Scientist: This site on a DUF1330 domain-containing protein mixes helices bearing both greasy and polar side chains with a stretch of exposed acids and backbone groups. An antibody Fv has to cover the former and offer the latter partners in place of water.

The target sequence is: MPAAYALAHLHGRSPHPDVIEYLERIQATLDPFHGRFLIHGDTLEVVEGEWPGSVVLIEFPGGMADAREWYASPAYQDILALRTDHTDGDVILADGVGPGYDPLERAEKLRSADPTGYAR

The starting Fv is: VH: EVQLVQSGAEVKKPGESLKISCKGSGYLFAVQWIGWVRQMPGKGLEWMGMIFPNNSKTYYSEKFKVQVTISADKSISTAYLQWSSLKASDTAMYYCARRRHPRPKAFDYWGQGTLVTVSS VL: DIVMTQTPLSLSVTPGQPASISCRSSQSLVIKDGRNGLHWYLQKPGQSPQLLIYEASKRASGVPDRFSGSGSGTDFTLKISRVEAEDVGVYYCMQSKGDISTFGQGTKVEIK

Backbone model:
Amino acid sequence: MPAAYALAHLHGRSPHPDVIEYLERIQATLDPFHGRFLIHGDTLEVVEGEWPGSVVLIEFPGGMADAREWYASPAYQDILALRTDHTDGDVILADGVGPGYDPLERAEKLRSADPTGYAR
Amino acid sequence: EVQLVQSGAEVKKPGESLKISCKGSGYLFAVQWIGWVRQMPGKGLEWMGMIFPNNSKTYYSEKFKVQVTISADKSISTAYLQWSSLKASDTAMYYCARRRHPRPKAFDYWGQGTLVTVSS
Amino acid sequence: DIVMTQTPLSLSVTPGQPASISCRSSQSLVIKDGRNGLHWYLQKPGQSPQLLIYEASKRASGVPDRFSGSGSGTDFTLKISRVEAEDVGVYYCMQSKGDISTFGQGTKVEIK
């Protein structure tokens, strides 16, 4: 079963004490769902387009069910406003792919869905 | 993509019961509020109340709190608005809408509306 | 309940000209971090309402920059810098300071 991810694009200024409390409490909300930070980055390079702000990436090895249950959990919901009151941004939950994933699978899927071949 | 799809138009007689539905898709339904908004023919929008499906917490406008029941079934991503005994004055368009939680507390997606006609 | 009062209730505008709609609340709508729990919606003829402006001044996704919101506390304004035919409809402000929300009466905008 592939892992799932919480990806956050966060922007706006945020040294508020509530954001600090959120950071102090978030891992405890993740632990029951085996969530772990992979990126909590102040350091990023924009190579195309614009990305104002920072990125957070959290992995859930147990998959999308764990990610959803974490986000909906009473423990996480109790601290959520500590971040969202002081920070703008977007958070998504997304399925990962397995280590044997081949991008050609996606190319073939797109080619089959467009009989004109335009999507090549 | 986020969609709210409401049940179809209703023609009822005074004294009958009614339960209309709003099904959400494309997002984690349980952790966003669903609000209900009434619009009588030729009139403005009236906020009726809202529900947080995760824990069924509800808030009602004082005007509506004894007239309707708001409920949700998060297992099927559906919210409901229900009357035990309809009156002719209940003739209106009823919208459901998603209110962002915890912020910015605005209705960002709306259902298509359910027209309820109550005539003797 | 917090009472929301819109003025004018009706507005006829020549295409390409500006429009301005006022919304006043019976209580301050300031919440944490100086944000305001005040939002603007447009209901075009025969359509569901759609979000235009949230937290007094922020445009919703896909809303043209000719729409702008301003104000804080109890007095708020929605401006359309150049009214287009597609802007016809009824504009509503709504407060969401607490657990109970309320709409203004609506302002009907027409092309003359």
């Amino acid at each position: 079963m592939p892992a799932a991810y919480a990806l956050a694009h966060l922007h706006g200024r945020s040294p508020h004490p509530d954001v600090i409390e959120y950071l102090e409490r978030i891992q405890a909300t993740l632990d029951p769902f085996h969530g772990r930070f992979l990126i909590h980055g102040d350091t990023l390079e924009v190579v195309e387009g614009e990305w104002p702000g920072s990125v957070v990436l959290i992995e859930f090895p147990g998959g999308m069910a764990d990610a959803r249950e974490w986000y909906a959990s009473p423990a996480y919901q109790d601290i959520l406003a500590l971040r969202t009151d002081h920070t703008d941004g977007d958070v998504i939950l997304a399925d990962g792919v397995g280590p044997g994933y081949d991008p050609l699978e996606r190319a073939e899927k797109l080619r089959s869905a467009d009989p004109t071949g335009y999507a090549r | 993509e986020v969609q709210l799809v409401q049940s179809g138009a209703e023609v009822k007689k005074p004294g009958e019961s009614l339960k209309i539905s709003c099904k959400g898709s494309g997002y984690l339904f349980a952790v966003q509020w669903i609000g209900w908004v009434r619009q009588m023919p030729g009139k403005g929008l009236e906020w009726m109340g809202m529900i947080f499906p995760n824990n069924s917490k509800t808030y009602y406008s004082e005007k509506f709190k004894v007239q309707v029941t708001i409920s949700a079934d998060k297992s099927i991503s559906t919210a409901y608005l229900q009357w035990s005994s309809l009156k002719a004055s209940d003739t209106a368009m009823y919208y459901c809408a998603r209110r962002r939680h915890p912020r910015p507390k605005a209705f960002d997606y709306w259902g298509q509306g359910t027209l309820v006609t109550v005539s003797s | 309940d917090i009472v929301m009062t819109q003025t004018p209730l009706s507005l006829s505008v020549t295409p390409g000209q500006p429009a301005s709609i006022s919304c006043r609340s019976s209580q301050s709508l300031v919440i944490k971090d100086g944000r305001n729990g005040l939002h603007w919606y447009l209901q075009k003829p025969g359509q569901s309402p759609q979000l235009l402006i949230y937290e007094a001044s922020k445009r919703a996704s896909g809303v043209p920059d000719r729409f702008s919101g301003s104000g804080s506390g109890t007095d708020f304004t929605l401006k359309i810098s150049r009214v287009e035919a597609e802007d016809v409809g009824v504009y509503y402000c709504m407060q969401s300071k607490g657990d109970i929300s309320t709409f203004g009466q609506g302002t009907k905008v027409e092309i003359k």

Colleague: Every structure here is computed, and each verdict on binding is a prediction from the modeled interface, not a measurement. Numbering is sequential along each chain and follows no antibody scheme. At the start, the heavy-chain loops lie along the target from Arg68 to Asp88, while the light chain meets target Asp85, His86 and Asp88.

Scientist: Would heavy-chain H101Q, in CDR-H3, make a stronger or a weaker candidate?

Colleague: Weaker, by the prediction. His101 hydrogen-bonds to target Gln77. Glutamine could in principle do likewise, but the variant cannot be placed reliably, so contacts offer no explanation. The starting Fv remains the working design.

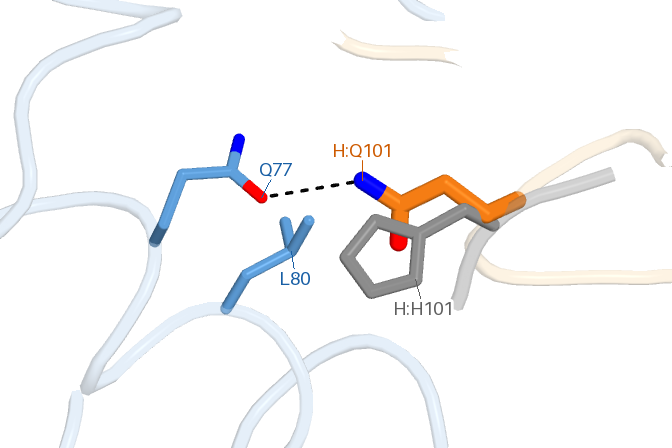
Heavy-chain H101Q beside target Gln77 and Leu80, with the old side chain gray, the new one orange and target residues blue. These views use one predicted model apiece and draw its polar contacts as dashes; the discussion ignores those that don't recur across predictions.

Scientist: Does heavy-chain L28F, in CDR-H1, favor or disfavor binding?

Colleague: It is predicted to favor binding, and it joins the working design. Leu28 rests against target Arg68 and Tyr71, whereas Phe28 lies against Arg68 and Leu93. The flat ring may suit the arginine's surface while reaching the greasy leucine on a nearby strand.

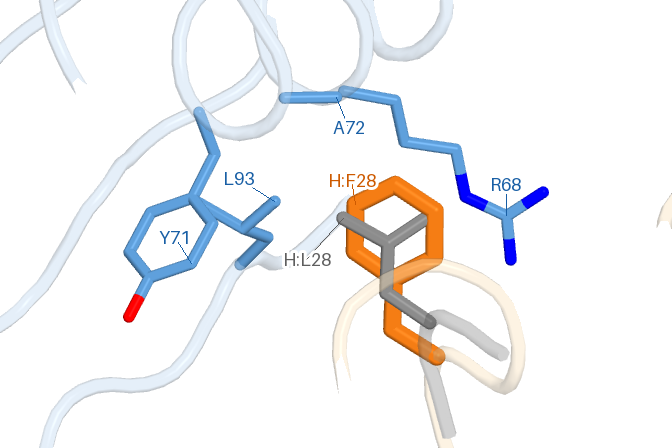
Heavy-chain L28F with target Arg68, Tyr71, Ala72 and Leu93.

Scientist: With heavy-chain F28E and V31M plus light-chain D33N, would the binder hold on more firmly?

Colleague: No, far less firmly in the model, so none is kept. Glu28 trades the ring's packing for a salt bridge with target Arg68, while Met31 covers target Tyr71 and Ala72 as valine does. In the working design, CDR-L1 Asp33 touches target His86 and forms a salt bridge with Arg13; Asn33 rests on target Asp85 instead. Lost nonpolar packing is a plausible cost, but the three substitutions cannot be separated here.

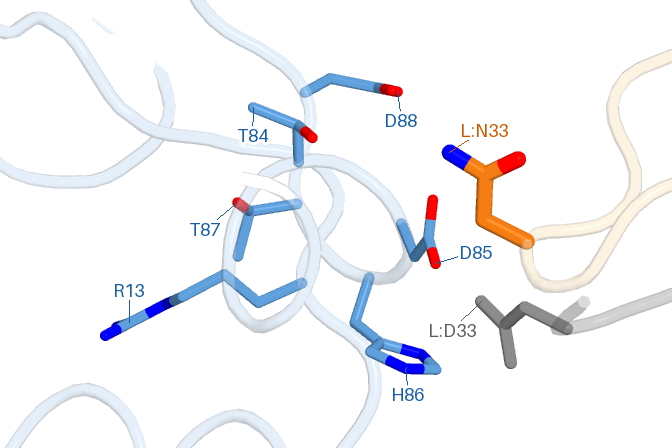
Light-chain D33N with target Arg13 and the stretch from Thr84 to Asp88.

Scientist: Does light-chain I100V, in CDR-L3, bind more tightly than the working design?

Colleague: No, about as tightly, the prediction says. Neither residue has a lasting contact with the target, so one carbon less probably matters little. Light-chain Asp33 gains a hydrogen bond to target His86 without evident benefit, and Ile100 stays.

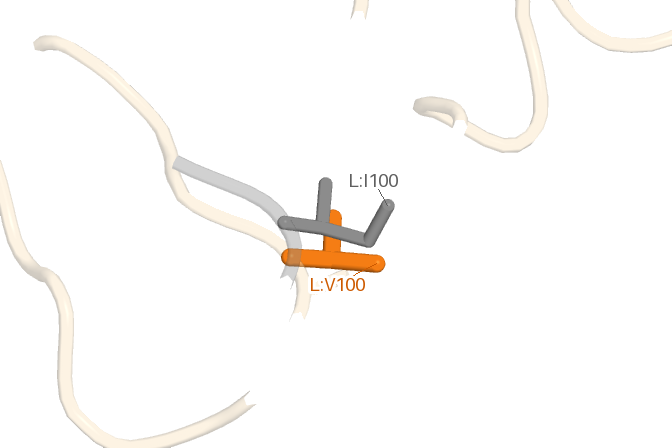
Light-chain I100V, with no target residue near enough to draw.

Scientist: Would heavy-chain V31T, in CDR-H1, hurt how the binder sticks?

Colleague: Yes, it's predicted to hurt, so valine stays. Both residues sit against target Tyr71 and Ala72 and have similar shapes. Threonine replaces a methyl with a hydroxyl, which probably pays for leaving water without finding a hydrogen-bond partner.

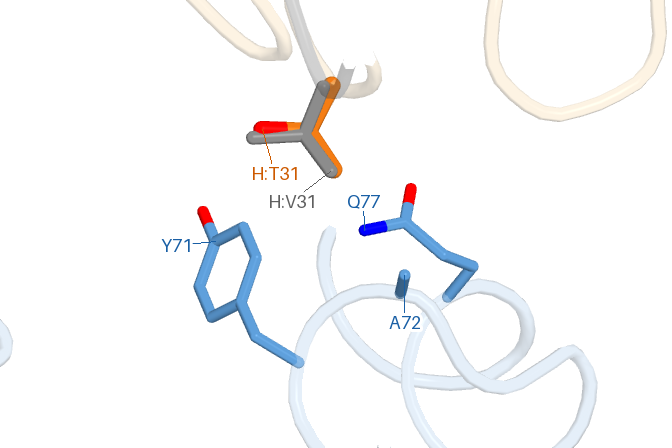
Heavy-chain V31T with target Tyr71, Ala72 and Gln77.

Scientist: Is light-chain D33W a stronger or a weaker candidate?

Colleague: Weaker, it seems from the model, and it is dropped. Tryptophan spreads over target His16, Asp85 and His86 but gives up aspartate's salt bridge with Arg13. Either the lost charge pair or the ring's bulk could be responsible.

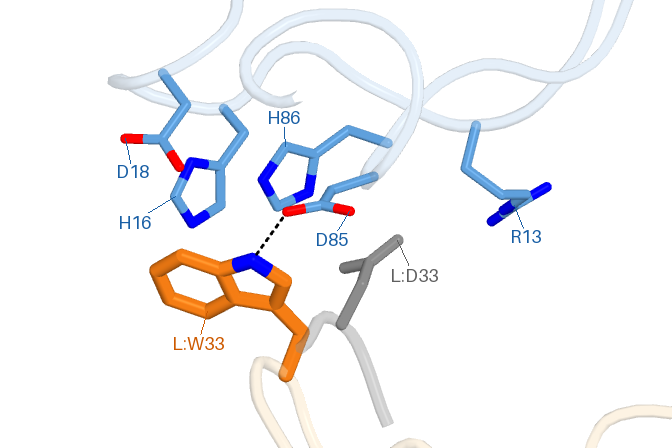
Light-chain D33W with target Arg13, His16, Asp18, Asp85 and His86.

Scientist: With heavy-chain Phe28 now in place, does heavy-chain H101Q favor or disfavor binding?

Colleague: It again disfavors predicted binding, so histidine stays. Glutamine keeps the hydrogen bond to target Gln77, but heavy-chain Pro102 leaves target Leu80, and light-chain Arg35 loses its bond to the backbone of target Asp85. A ring here may help seat the surrounding loops.

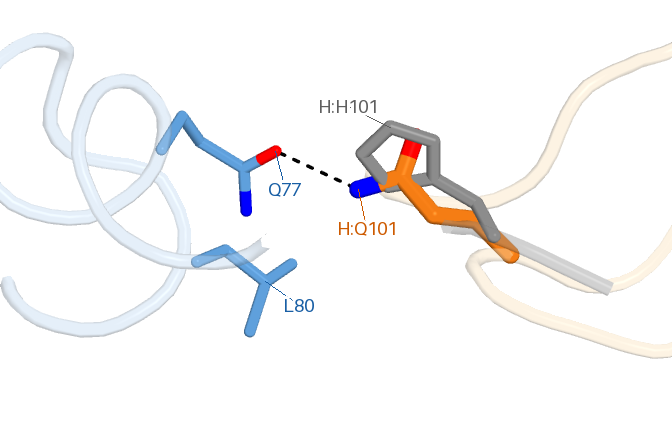
Heavy-chain H101Q with target Gln77 and Leu80.

Scientist: Would heavy-chain N54Y and H101N, together with light-chain D33S, give a firmer hold?

Colleague: No, the computed hold is much weaker, and all are discarded. In CDR-H2, Asn54's hydrogen bond to the backbone of target Ala72 gives way to tyrosine packing against Glu69 and Ala72. Asn101 still bonds to target Gln77. Ser33 exchanges the salt bridge with target Arg13 for a bond to the Asp85 backbone, and heavy-chain Arg103 loses its bond to the backbone of target Thr87. No single substitution can take the blame.

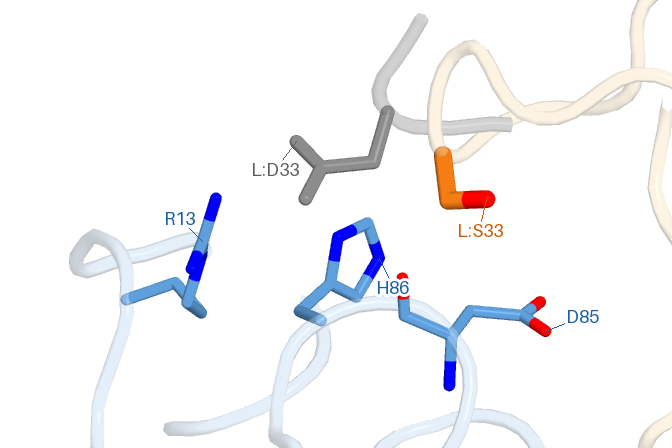
Light-chain D33S with target Arg13, Asp85 and His86.

Scientist: Does light-chain D33N alone bind more tightly than the working design?

Colleague: No, predicted binding is about the same, and aspartate stays. Asparagine only grazes target Asp85 and His86 and lacks the Arg13 salt bridge, so that bridge looks dispensable. This suggests the earlier loss with heavy-chain F28E and V31M owes more to those substitutions, or to the combination.

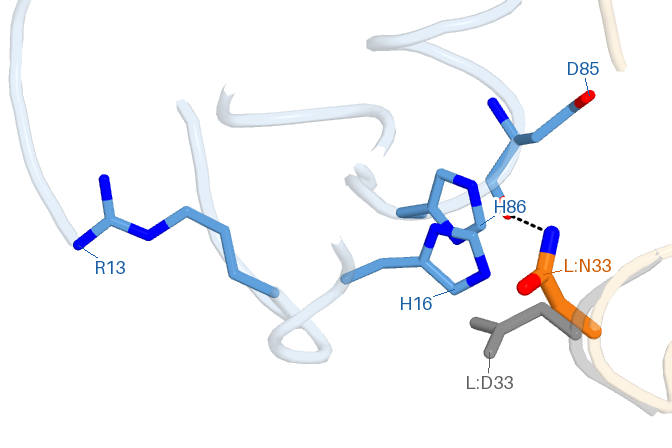
Light-chain D33N with target Arg13, His16, Asp85 and His86.

Scientist: Would light-chain I31G, in CDR-L1, hurt binding?

Colleague: No, it's actually expected to help, and it is carried forward. Neither residue touches the target steadily, but the neighbors shift. Light-chain Arg35 moves its backbone hydrogen bond from target Asp85 to Thr84, and light-chain Asp33 replaces Lys32 in packing against target Asp85, despite the like charges. Glycine may let the loop settle differently, though these contacts don't clearly explain the gain.

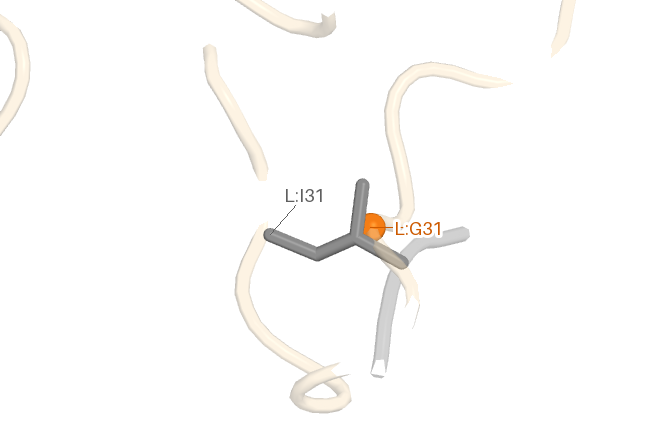
Light-chain I31G, with no target residue close enough to show.

Scientist: On that background, is light-chain D33S stronger or weaker?

Colleague: Neither; it is modeled as equivalent and isn't kept. Serine still touches target Asp85 and removes the like-charge pairing, but the backbone hydrogen bond to target Arg13 disappears. Those effects may cancel.

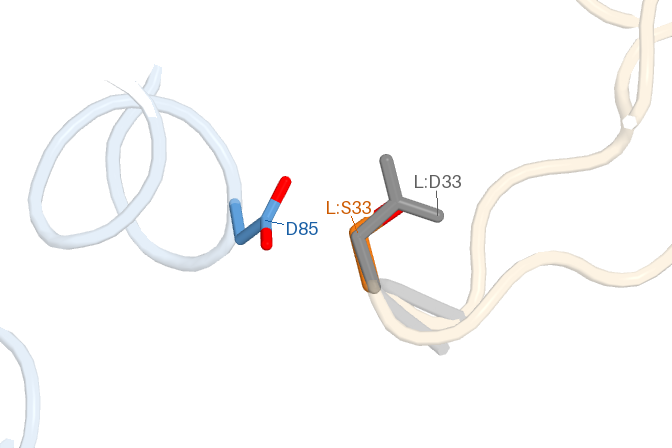
Light-chain D33S with target Asp85.

Scientist: Does heavy-chain P102H, in CDR-H3, favor or disfavor binding?

Colleague: It disfavors binding in the prediction, so proline stays. Histidine keeps the packing against target Leu80 and Thr84 and even adds a hydrogen bond to Thr84. The contacts don't account for the loss; perhaps proline's rigidity holds the loop in a useful shape.

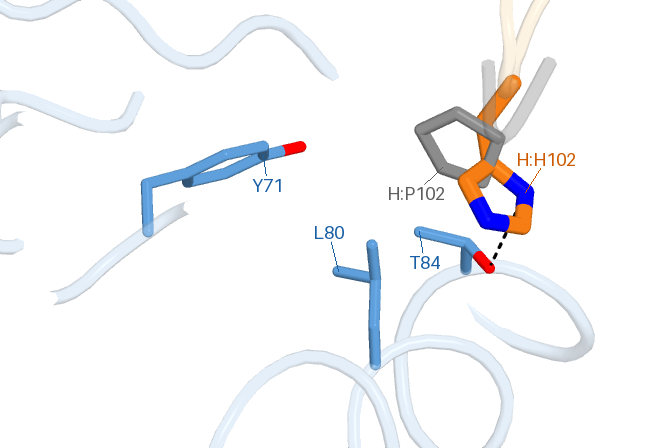
Heavy-chain P102H with target Tyr71, Leu80 and Thr84.

Scientist: If a step combines heavy-chain H101Y with light-chain D33M and S101N, does the binder hold more firmly?

Colleague: Yes, more firmly as modeled, and all three enter the working design. Tyr101 keeps histidine's hydrogen bond to target Gln77 and adds packing against Gln77 and Leu80. Met33 removes the acid beside target Asp85 and lies across Gly12, Asp85, His86 and Thr87, giving up the backbone bond to Arg13. Light-chain Asn101, like serine, makes no persistent contact. Broader packing plausibly helps, but the credit belongs to the set.

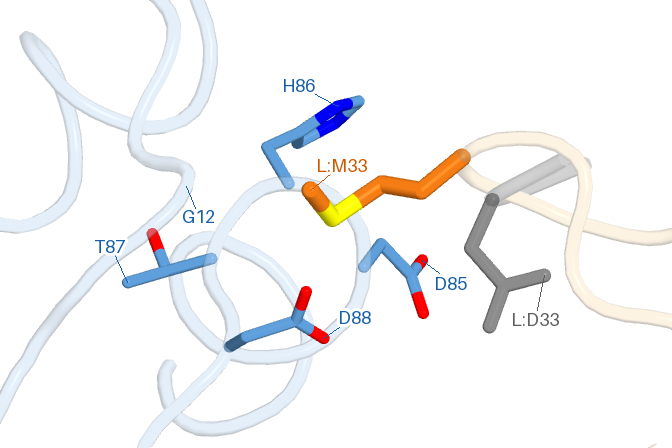
Light-chain D33M with target Gly12 and Asp85 through Asp88, the old binder laid onto the new pose.

Scientist: Does heavy-chain F28D bind more tightly than that design?

Colleague: No, it is predicted to bind far less tightly, and phenylalanine stays. The variant has no trustworthy pose. A short, charged side chain presumably cannot replace the ring against target Arg68 and Leu93, which also fits the earlier combination containing glutamate.

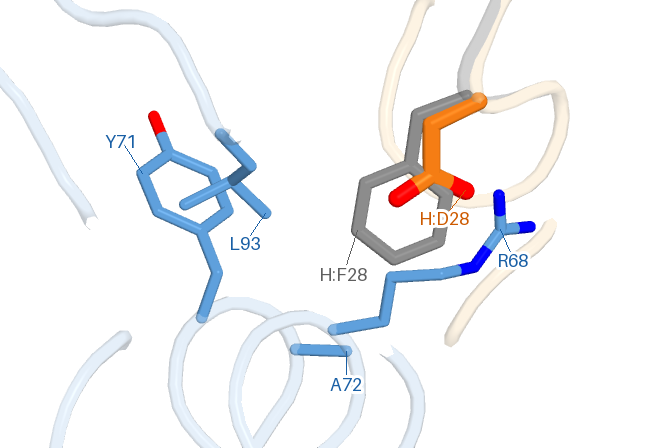
Heavy-chain F28D laid onto the earlier design's pose, with target Arg68, Tyr71, Ala72 and Leu93.

Scientist: Would light-chain M33W hurt how it sticks?

Colleague: Yes, it's predicted to hurt badly, so methionine stays. Tryptophan makes hydrogen bonds with target Arg13, Asp85 and His86 and touches His16, but leaves Gly12 and Thr87. Light-chain Arg35 also loses its bond to the backbone of target Thr84. Tryptophan fares poorly on both backgrounds, suggesting that its rigid bulk unsettles the loop.

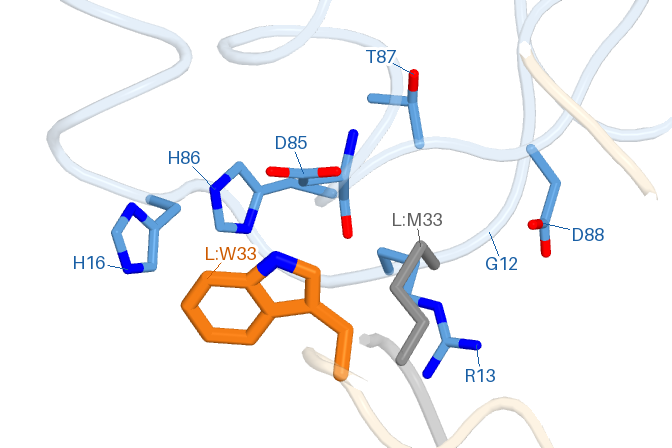
Light-chain M33W with target Gly12, Arg13, His16 and Asp85 through Asp88.

Scientist: Would heavy-chain F28R, P102R and R103Y together make a stronger or a weaker candidate?

Colleague: Far weaker by the prediction, and none is adopted. The complex is too uncertain to read new contacts. The substitutions put a positive charge where the ring meets target Arg68, remove the proline against target Leu80 and Thr84, and eliminate Arg103's salt bridge with target Asp88. Any of these could contribute.

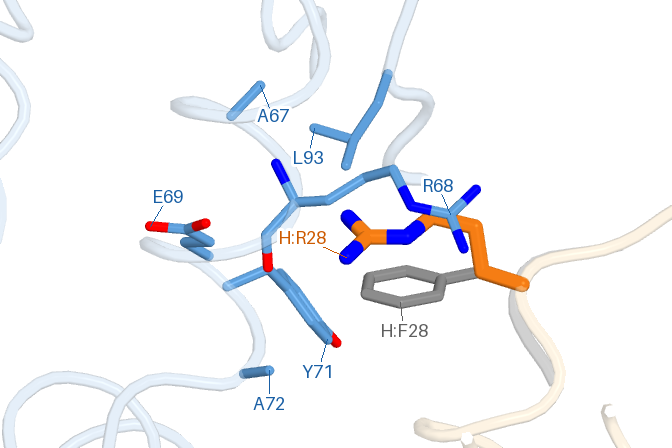
Heavy-chain F28R laid onto the earlier design's pose, with target residues including Arg68, Tyr71 and Leu93.

Scientist: Which design comes out best overall?

Colleague: The one carrying heavy-chain L28F and H101Y with light-chain I31G, D33M and S101N. It is predicted to bind far better than the start, with moderate confidence in the modeled interface.

Its sequence is: VH: EVQLVQSGAEVKKPGESLKISCKGSGYFFAVQWIGWVRQMPGKGLEWMGMIFPNNSKTYYSEKFKVQVTISADKSISTAYLQWSSLKASDTAMYYCARRRYPRPKAFDYWGQGTLVTVSS VL: DIVMTQTPLSLSVTPGQPASISCRSSQSLVGKMGRNGLHWYLQKPGQSPQLLIYEASKRASGVPDRFSGSGSGTDFTLKISRVEAEDVGVYYCMQSKGDINTFGQGTKVEIK

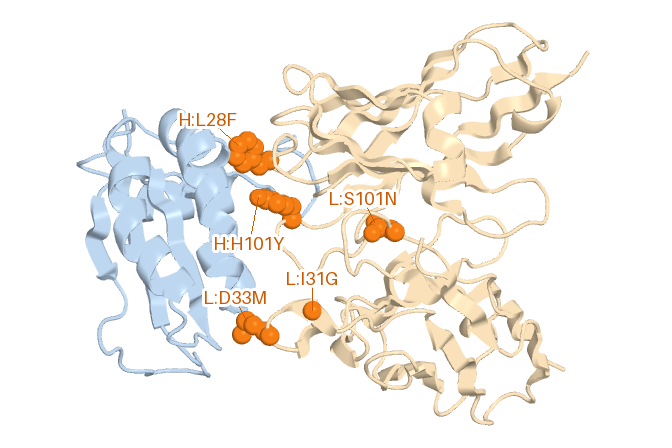
The whole final complex, with the target pale blue, the binder pale orange and side chains that differ from the start as orange spheres.

Scientist: So what does this target want from a binder?

Colleague: On the heavy chain, the predictions favor aromatic Phe28 against target Arg68 and Leu93, nonpolar Val31 against Tyr71 and Ala72, and Pro102 against Leu80 and Thr84. Heavy-chain position 101 seems to suit a ring that can hydrogen-bond to target Gln77. In the light chain, they favor Gly31, while position 33 tolerates small polar residues and carries flexible methionine in the best combination.

The best model also keeps heavy-chain Asn54 on the backbone of target Ala72, light-chain Lys32 paired with target Asp85, and heavy-chain Arg103 and light-chain Arg35 paired with target Asp88, though no step isolates their value. The predictions argue against charge at heavy-chain 28, threonine at 31, glutamine at 101 and histidine at 102, and against tryptophan at light-chain 33, even where it adds hydrogen bonds.